Q: The target is a bacterial GIY-YIG domain-containing protein.

Target sequence: MEVTVYILRCADGSYYTGLTKQDIEARVWEHNAAIYDGYTRHRLPVELVFTETYDRILDAIVRERQIKGWSRVKKQALIAMNYEGLPELSKNRSKRSG

Starting antibody Fv: VH: QVQLQESGAEVMKPGASVKISCKATGYTSNYNPMEWVKQRPGHGLEWIGEINLLSGKTYYNEKFKGKATFTADTSSNTAYMQLSSLTSEDSAVYYCARRDGYNTYWGQGTTLTVSS VL: DIELTQSPATLSVTPGDSVSLSCRASQSVDKDLHWYQQKSHESPRLLIKYASTSVSGIPSRFSGSGSGTDFTLSINSVETEDFGMYFCQQTGDDPLTFGGGTKLEIK

Predicted structure:
């Protein structure tokens, strides 16, 4: 079973982290269609900026919670597809690299 | 550019119904809701509710449930609000509005006068 | 419902003055607070979105600040075209609500 962890960029510039067993394009459509009466409904439109897939839902849940707790800078680094840089940004706050 | 054009002013009798339209032009995305707002002197601005033009999903202010009904025609990018069982309290200017990630666009307003 | 209380109700100023308008929410709306201008016989115009984010085409003399329950719209060096009504609106919770407004008028 494929589970997708994803990040949306909202209209206010904030980031929403989620996970889904659905097709990711369908999930993004549902956010933009205001199907969910939650965080994104008042911050439309939203744009998909990151996905990561997992075979096991427990692994996806752990990852989704990890990403959700990250600073804006760490999320931006992940979105730029520089996964090796994220631990460095987390550990060394005096080294700010884009 | 983006414009919201409302239907013209209406004069109605108590107990009647009216349907106000709001057509969006210069705007191609249906991801954002079309909102409806009532303005009367002394009562400020009141949010009636919204309709998502992509899904038809509606959200109403509880105060206006049973009074207002939203529909939409996505092919013409037009939203409608029907006001039923009109009373003098329904006399107001009604705006449609649409937010995107950059701005809020407002219709010119539709003046409704309900008098016997 | 989240009540938005705007103060003062009326603010009389001379062009060139700098002013601050207050909007206070009855509970936290985070940054989901927006400012509109409405001139006589016109539709509202968005000035500031999400408490402090600028809007394209709005003069830089308009700025917003605040988060949670206390918000401020600042106008540096008021111009004659700025006189009119100012409303705050919250979008943090349904029903969406507006403040009662502040009238900015020439002294």
């Amino acid at each position: 079973m494929e589970v997708t962890v994803y990040i949306l960029r909202c209209a206010d510039g904030s980031y929403y982290t989620g996970l889904t067993k659905q097709d990711i394009e369908a999930r993004v459509w549902e956010h933009n269609a205001a199907i969910y009466d939650g965080y994104t409904r008042h911050r439309l439109p939203v744009e998909l900026v990151f996905t990561e897939t997992y075979d096991r839902i427990l692994d996806a849940i752990v990852r989704e919670r990890q990403i959700k707790g990250w600073s804006r800078v760490k999320k931006q680094a992940l979105i730029a597809m520089n996964y090796e840089g994220l631990p460095e940004l987390s550990k060394n706050r005096s080294k700010r690299s884009g | 550019q983006v414009q919201l054009q409302e239907s013209g002013a209406e004069v109605m009798k108590p107990g009647a119904s009216v349907k106000i339209s709001c057509k969006a032009t210069g705007y191609t995305s249906n991801y954002n809701p079309m909102e409806w707002v009532k303005q009367r002197p002394g009562h400020g601005l009141e949010w009636i509710g919204e309709i998502n033009l992509l899904s038809g999903k509606t959200y109403y202010n509880e105060k206006f449930k049973g009074k207002a009904t939203f529909t939409a025609d996505t092919s013409s990018n037009t939203a409608y609000m029907q006001l039923s069982s009109l009373t003098s309290e329904d006399s107001a200017v009604y705006y449609c509005a649409r937010r995107d990630g950059y701005n809020t666009y407002w219709g010119q307003g539709t003046t409704l006068t309900v008098s016997s | 419902d989240i009540e938005l209380t705007q103060s003062p109700a009326t603010l009389s100023v001379t062009p060139g003055d700098s002013v601050s308008l207050s909007c206070r929410a009855s509970q936290s709306v985070d940054k989901d607070l927006h400012w509109y201008q409405q001139k006589s016989h016109e539709s509202p115009r968005l000035l500031i979105k999400y408490a402090s984010t600028s809007v394209s085409g709005i003069p830089s003399r308009f700025s917003g600040s605040g988060s949670g329950t206390d918000f401020t719209l600042s106008i540096n060096s008021v111009e004659t075209e700025d006189f009119g009504m100012y409303f705050c609106q919250q979008t943090g919770d349904d029903p969406l609500t507006f403040g009662g407004g502040t009238k900015l008028e020439i002294k």

A: Every structure and outcome here is computed, not measured in an assay.

Q: With the heavy chain (HC) and light chain (LC) each numbered sequentially, how does HC Y31R + LC D94S compare with the starting design, our first reference?

A: It probably underperforms the reference. HC Tyr31 rests against target Asn32 and Pro45, and LC Asp94 forms a salt bridge with target Arg41. The edits remove both the ring and the charge, and this design cannot be placed reliably on the target. Either loss could be responsible.

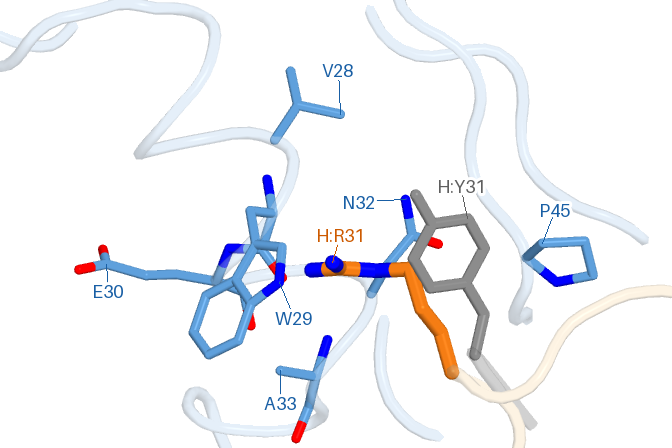
HC Y31R is overlaid on the reference pose near target Asn32 and Pro45, with the old side chain gray, the new one orange and target residues blue. Throughout, dashed lines are the polar contacts of just the one model drawn; the text counts only contacts that most of the models share.

Q: What happens to binding with HC Y59H + HC D100K?

A: It likely goes down. HC Tyr59 hydrogen-bonds to the backbone of target Ala34 and lies against Asp37 and Arg41, while HC Asp100 only grazes target Leu44 and Pro45. Histidine may lack tyrosine's reach, but with no dependable pose, the charge reversal is also a suspect.

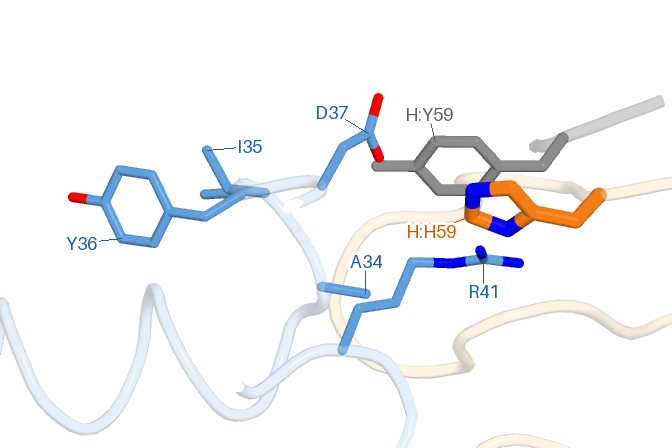
HC Y59H is shown with target Ala34, Asp37 and Arg41.

Q: Would you expect HC Y31Q + HC Y59E to loosen the binder's hold?

A: Yes, it is predicted to loosen, and no clear binding arrangement emerges. Both tyrosines lay broad rings against the target, which flexible polar side chains may replace poorly.

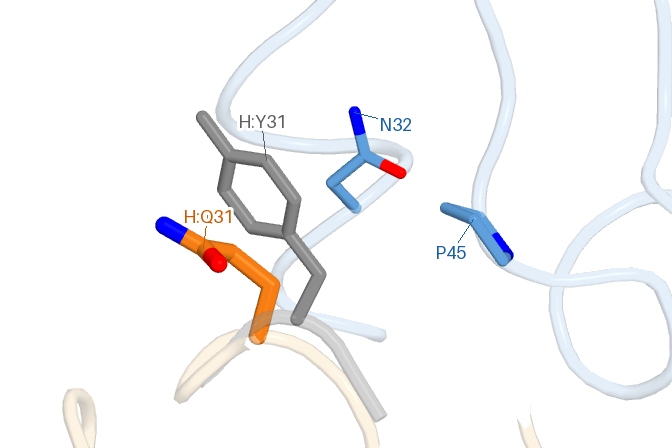
HC Y31Q is overlaid on the reference pose beside target Asn32 and Pro45.

Q: What would you anticipate from LC D32F + LC G92S?

A: A decline in predicted binding. LC Asp32 pairs with target Arg43, though it also sits near the like charge of target Asp12. Phenylalanine cannot keep that salt bridge, and serine adds bulk where LC Gly92 skims target His42. Where the new side chains settle is uncertain.

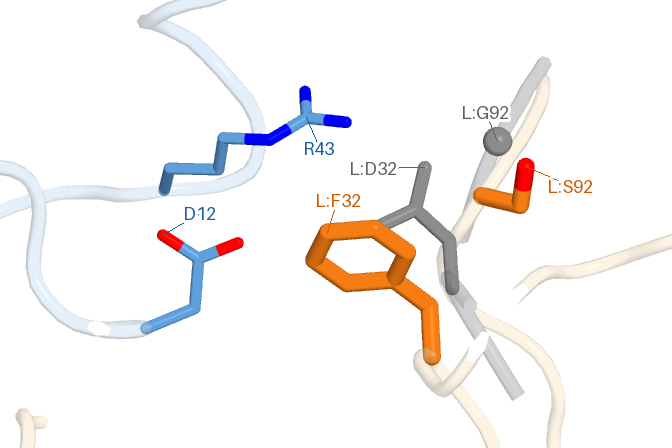
LC D32F + LC G92S is shown with target Asp12 and Arg43.

Q: Does HC S55T + HC K57L leave binding intact?

A: No, it probably impairs binding. HC Ser55 nestles against target Ala33 and hydrogen-bonds to its backbone, while HC Lys57 brushes target Ala33 through Ile35. Threonine keeps a hydroxyl, but its branch may crowd this spot. The pose is too uncertain to confirm that, and the leucine may contribute too.

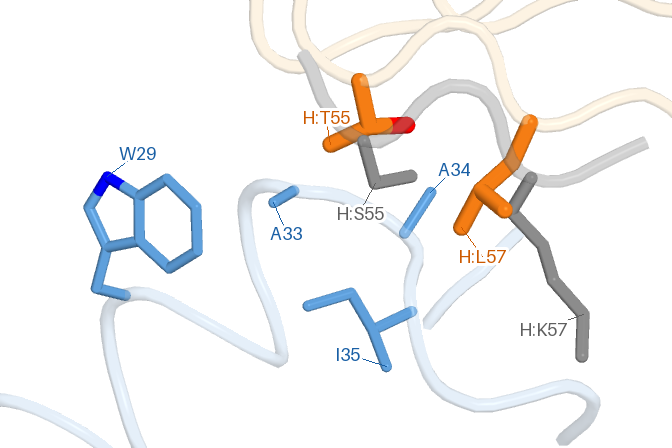
HC S55T + HC K57L is shown with target Ala33, Ala34 and Ile35.

Q: How does LC D32S + LC D94S compare with the reference?

A: It probably does worse, and it has no trustworthy pose. Serines would relieve any repulsion from target Asp12 and Asp37, but they give up the salt bridges to target Arg43 and Arg41. Those attractions seem to be worth more than the relief.

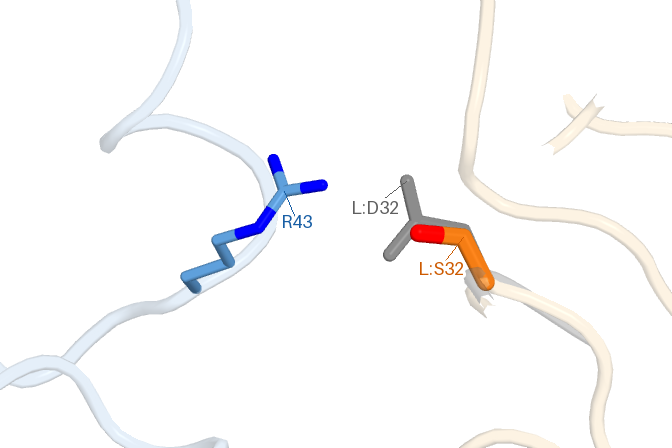
LC D32S is overlaid on the reference pose beside target Arg43.

Q: What happens to binding with LC D94E alone?

A: It likely drops. Glutamate keeps the charge that LC Asp94 offers target Arg41 and adds just one methylene, yet the complex is no longer modelled with confidence. This suggests that the site depends on side-chain length as well as charge.

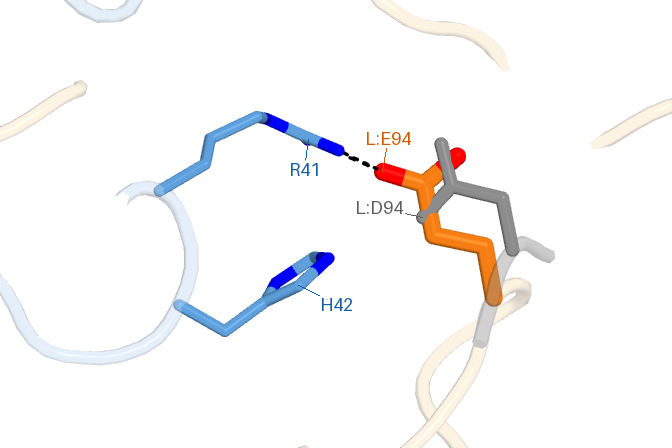
LC D94E is shown with target Arg41 and His42.

Q: Would you expect HC S55V + HC Y59D to loosen the hold?

A: Yes, a looser hold is predicted, with no settled placement. The edits remove the hydroxyls that bond to the backbone of target Ala33 and Ala34, and aspartate could bring a negative charge near target Asp37. Every design replacing HC Tyr59 so far does worse, though always with a second edit.

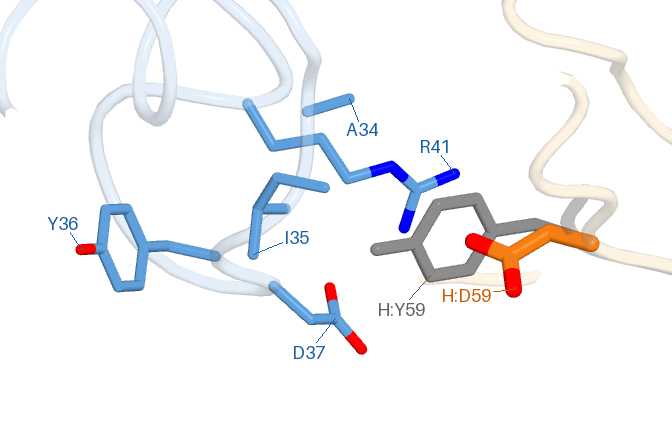
HC Y59D is overlaid on the reference pose near target Ala34, Asp37 and Arg41.

Q: What would you anticipate from HC G101F + LC Y50R?

A: An improvement in predicted binding. HC Gly101, in CDR-H3, hardly reaches the target, whereas phenylalanine spreads across target Arg9, Cys10, Ala11, Pro45, Val46 and Glu47. LC Arg50 keeps the tyrosine's contact with target Asp12, offers it an opposite charge and also reaches target Ser14.

Elsewhere, HC Pro33, HC Leu54 and LC Leu96 gain contacts with target Leu44, Asn32 and His42 respectively, while HC Asn52 loses its hydrogen bond to the backbone of target Ala33. The ring plausibly helps by covering unused surface, but this design does not separate the edits. Both carry forward in the new reference.

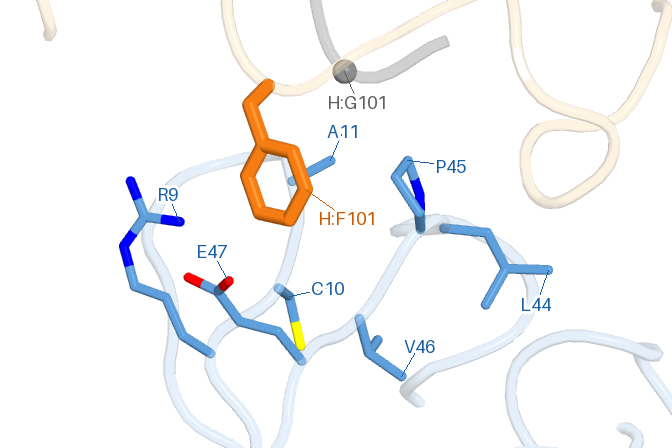
HC G101F is shown with target Arg9 through Ala11 and Leu44 through Glu47.

Q: Does HC R99E + LC D94S leave binding intact?

A: No, it is predicted to impair binding severely. In this reference, LC Asp94 both pairs with target Arg41 and hydrogen-bonds to target His42, while HC Arg99 lightly touches target Leu44 and Pro45. No reliable pose remains. LC D94S again appears in a poorer design, but reversing a charge in CDR-H3 could also be costly.

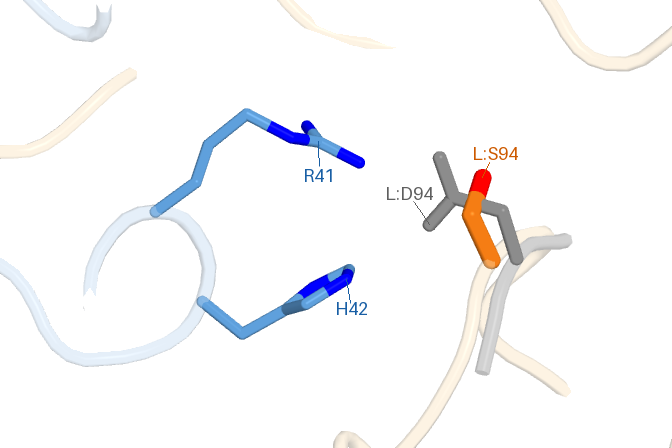
LC D94S is overlaid on the reference pose beside target Arg41 and His42.

Q: How does HC N30S + HC R99K compare with the reference?

A: It probably outperforms the reference. HC position 30 has no consistent target contact before or after. HC Lys99 skims target Leu44 and Pro45 as arginine does, and now His42 as well. Such faint contacts do not explain the gain. This design becomes the reference.

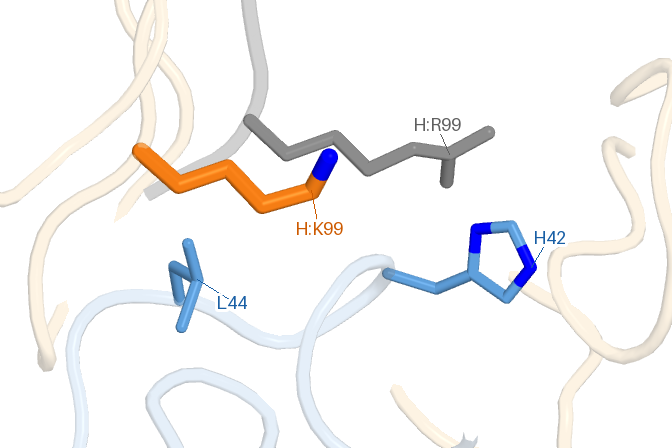
HC R99K is shown with target His42 and Leu44.

Q: What happens to binding with HC K57L by itself?

A: It likely goes down. Leucine settles against target Ile35, where lysine makes only glancing contact, but across the interface LC Arg50 now lies near the like charge of target Arg72. That repulsion, or the loss of lysine's charge, may outweigh the added hydrophobic contact. The reference keeps HC Lys57.

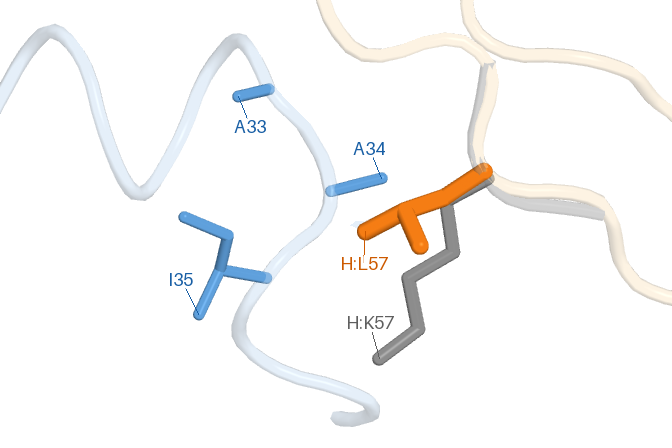
HC K57L is shown with target Ala33, Ala34 and Ile35.

Q: Would you expect HC F101V + HC Y102F to loosen the hold?

A: Yes, the predicted hold is far weaker. Of the broad patch under HC Phe101, valine retains only target Ala11. HC position 102 makes no lasting target contact with either ring, so the valine is the likelier cause.

HC Pro33, LC Lys49 and LC Arg50 also lose their packing against target Leu44, Asp12 and Ser14 respectively. New contacts from HC Tyr31 to target Pro45 and from HC Asn32 to the backbone of target Leu44 apparently fail to compensate.

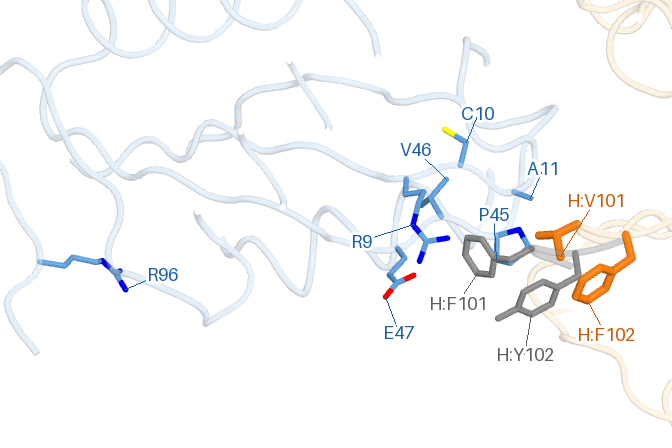
HC F101V + HC Y102F is shown with target Arg9 through Ala11 and Pro45 through Glu47.

Q: What would you anticipate from LC T91H?

A: Stronger predicted binding. LC Thr91 only grazes target His42 and Arg43, whereas histidine lies against target Asp12 and hydrogen-bonds to it. The longer polar side chain seems to reach a partner that threonine cannot. Target His42 also gains a hydrogen bond from the LC Gly92 backbone while losing its contact with LC Leu96. The edit joins the reference.

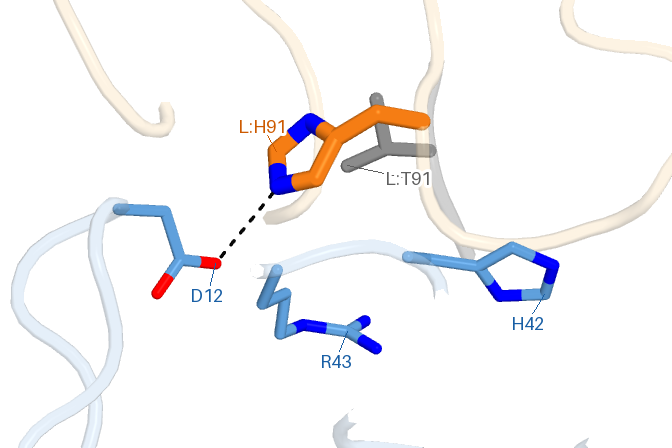
LC T91H is shown with target Asp12, His42 and Arg43.

Q: Does HC F101A leave binding intact?

A: No, predicted binding falls sharply. Alanine gives up the ring's whole patch apart from a faint touch on target Ala11. This single edit isolates the importance of HC Phe101 and, like the valine design, suggests that small side chains cannot span this surface.

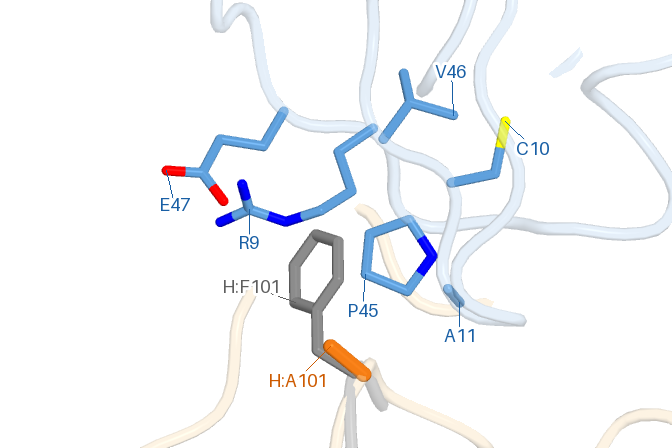
HC F101A is shown with target Arg9 through Ala11 and Pro45 through Glu47.

Q: Which design comes out best overall?

A: The one carrying HC N30S + HC R99K + HC G101F + LC Y50R + LC T91H. It is predicted to bind far better than the start, with a confidently modelled interface.

Its sequence: VH: QVQLQESGAEVMKPGASVKISCKATGYTSSYNPMEWVKQRPGHGLEWIGEINLLSGKTYYNEKFKGKATFTADTSSNTAYMQLSSLTSEDSAVYYCARKDFYNTYWGQGTTLTVSS VL: DIELTQSPATLSVTPGDSVSLSCRASQSVDKDLHWYQQKSHESPRLLIKRASTSVSGIPSRFSGSGSGTDFTLSINSVETEDFGMYFCQQHGDDPLTFGGGTKLEIK

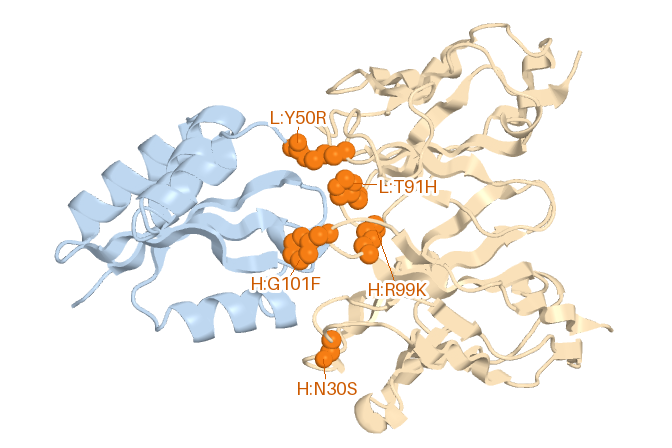
The final complex has the target in pale blue, the binder in pale orange and the side chains that differ from the start as orange spheres.

Q: What does this target want from a binder?

A: The predictions favor a large aromatic side chain at HC position 101, where phenylalanine bridges the target stretches Arg9 to Ala11 and Pro45 to Glu47. Around target Asp12 they favor hydrogen-bonding and positive groups: in the best design, LC His91 bonds to it, LC Arg50 forms a salt bridge with it and LC Lys49 rests against it.

They also favor keeping acidic partners for the target's arginines, with LC Asp32 facing Arg43, and HC Glu50 and LC Asp94 facing Arg41. Along target Asn32 to Ala34, the best design retains HC Tyr31 and HC Leu54 for packing, and HC Asn52, HC Ser55 and HC Tyr59 for hydrogen bonds to the backbone. Support for that stretch comes only from modelled contacts and paired edits.

The predictions argue against shrinking HC Phe101, stripping out those acids or hydroxyls, lengthening LC Asp94 to glutamate, or trading HC Lys57 for leucine.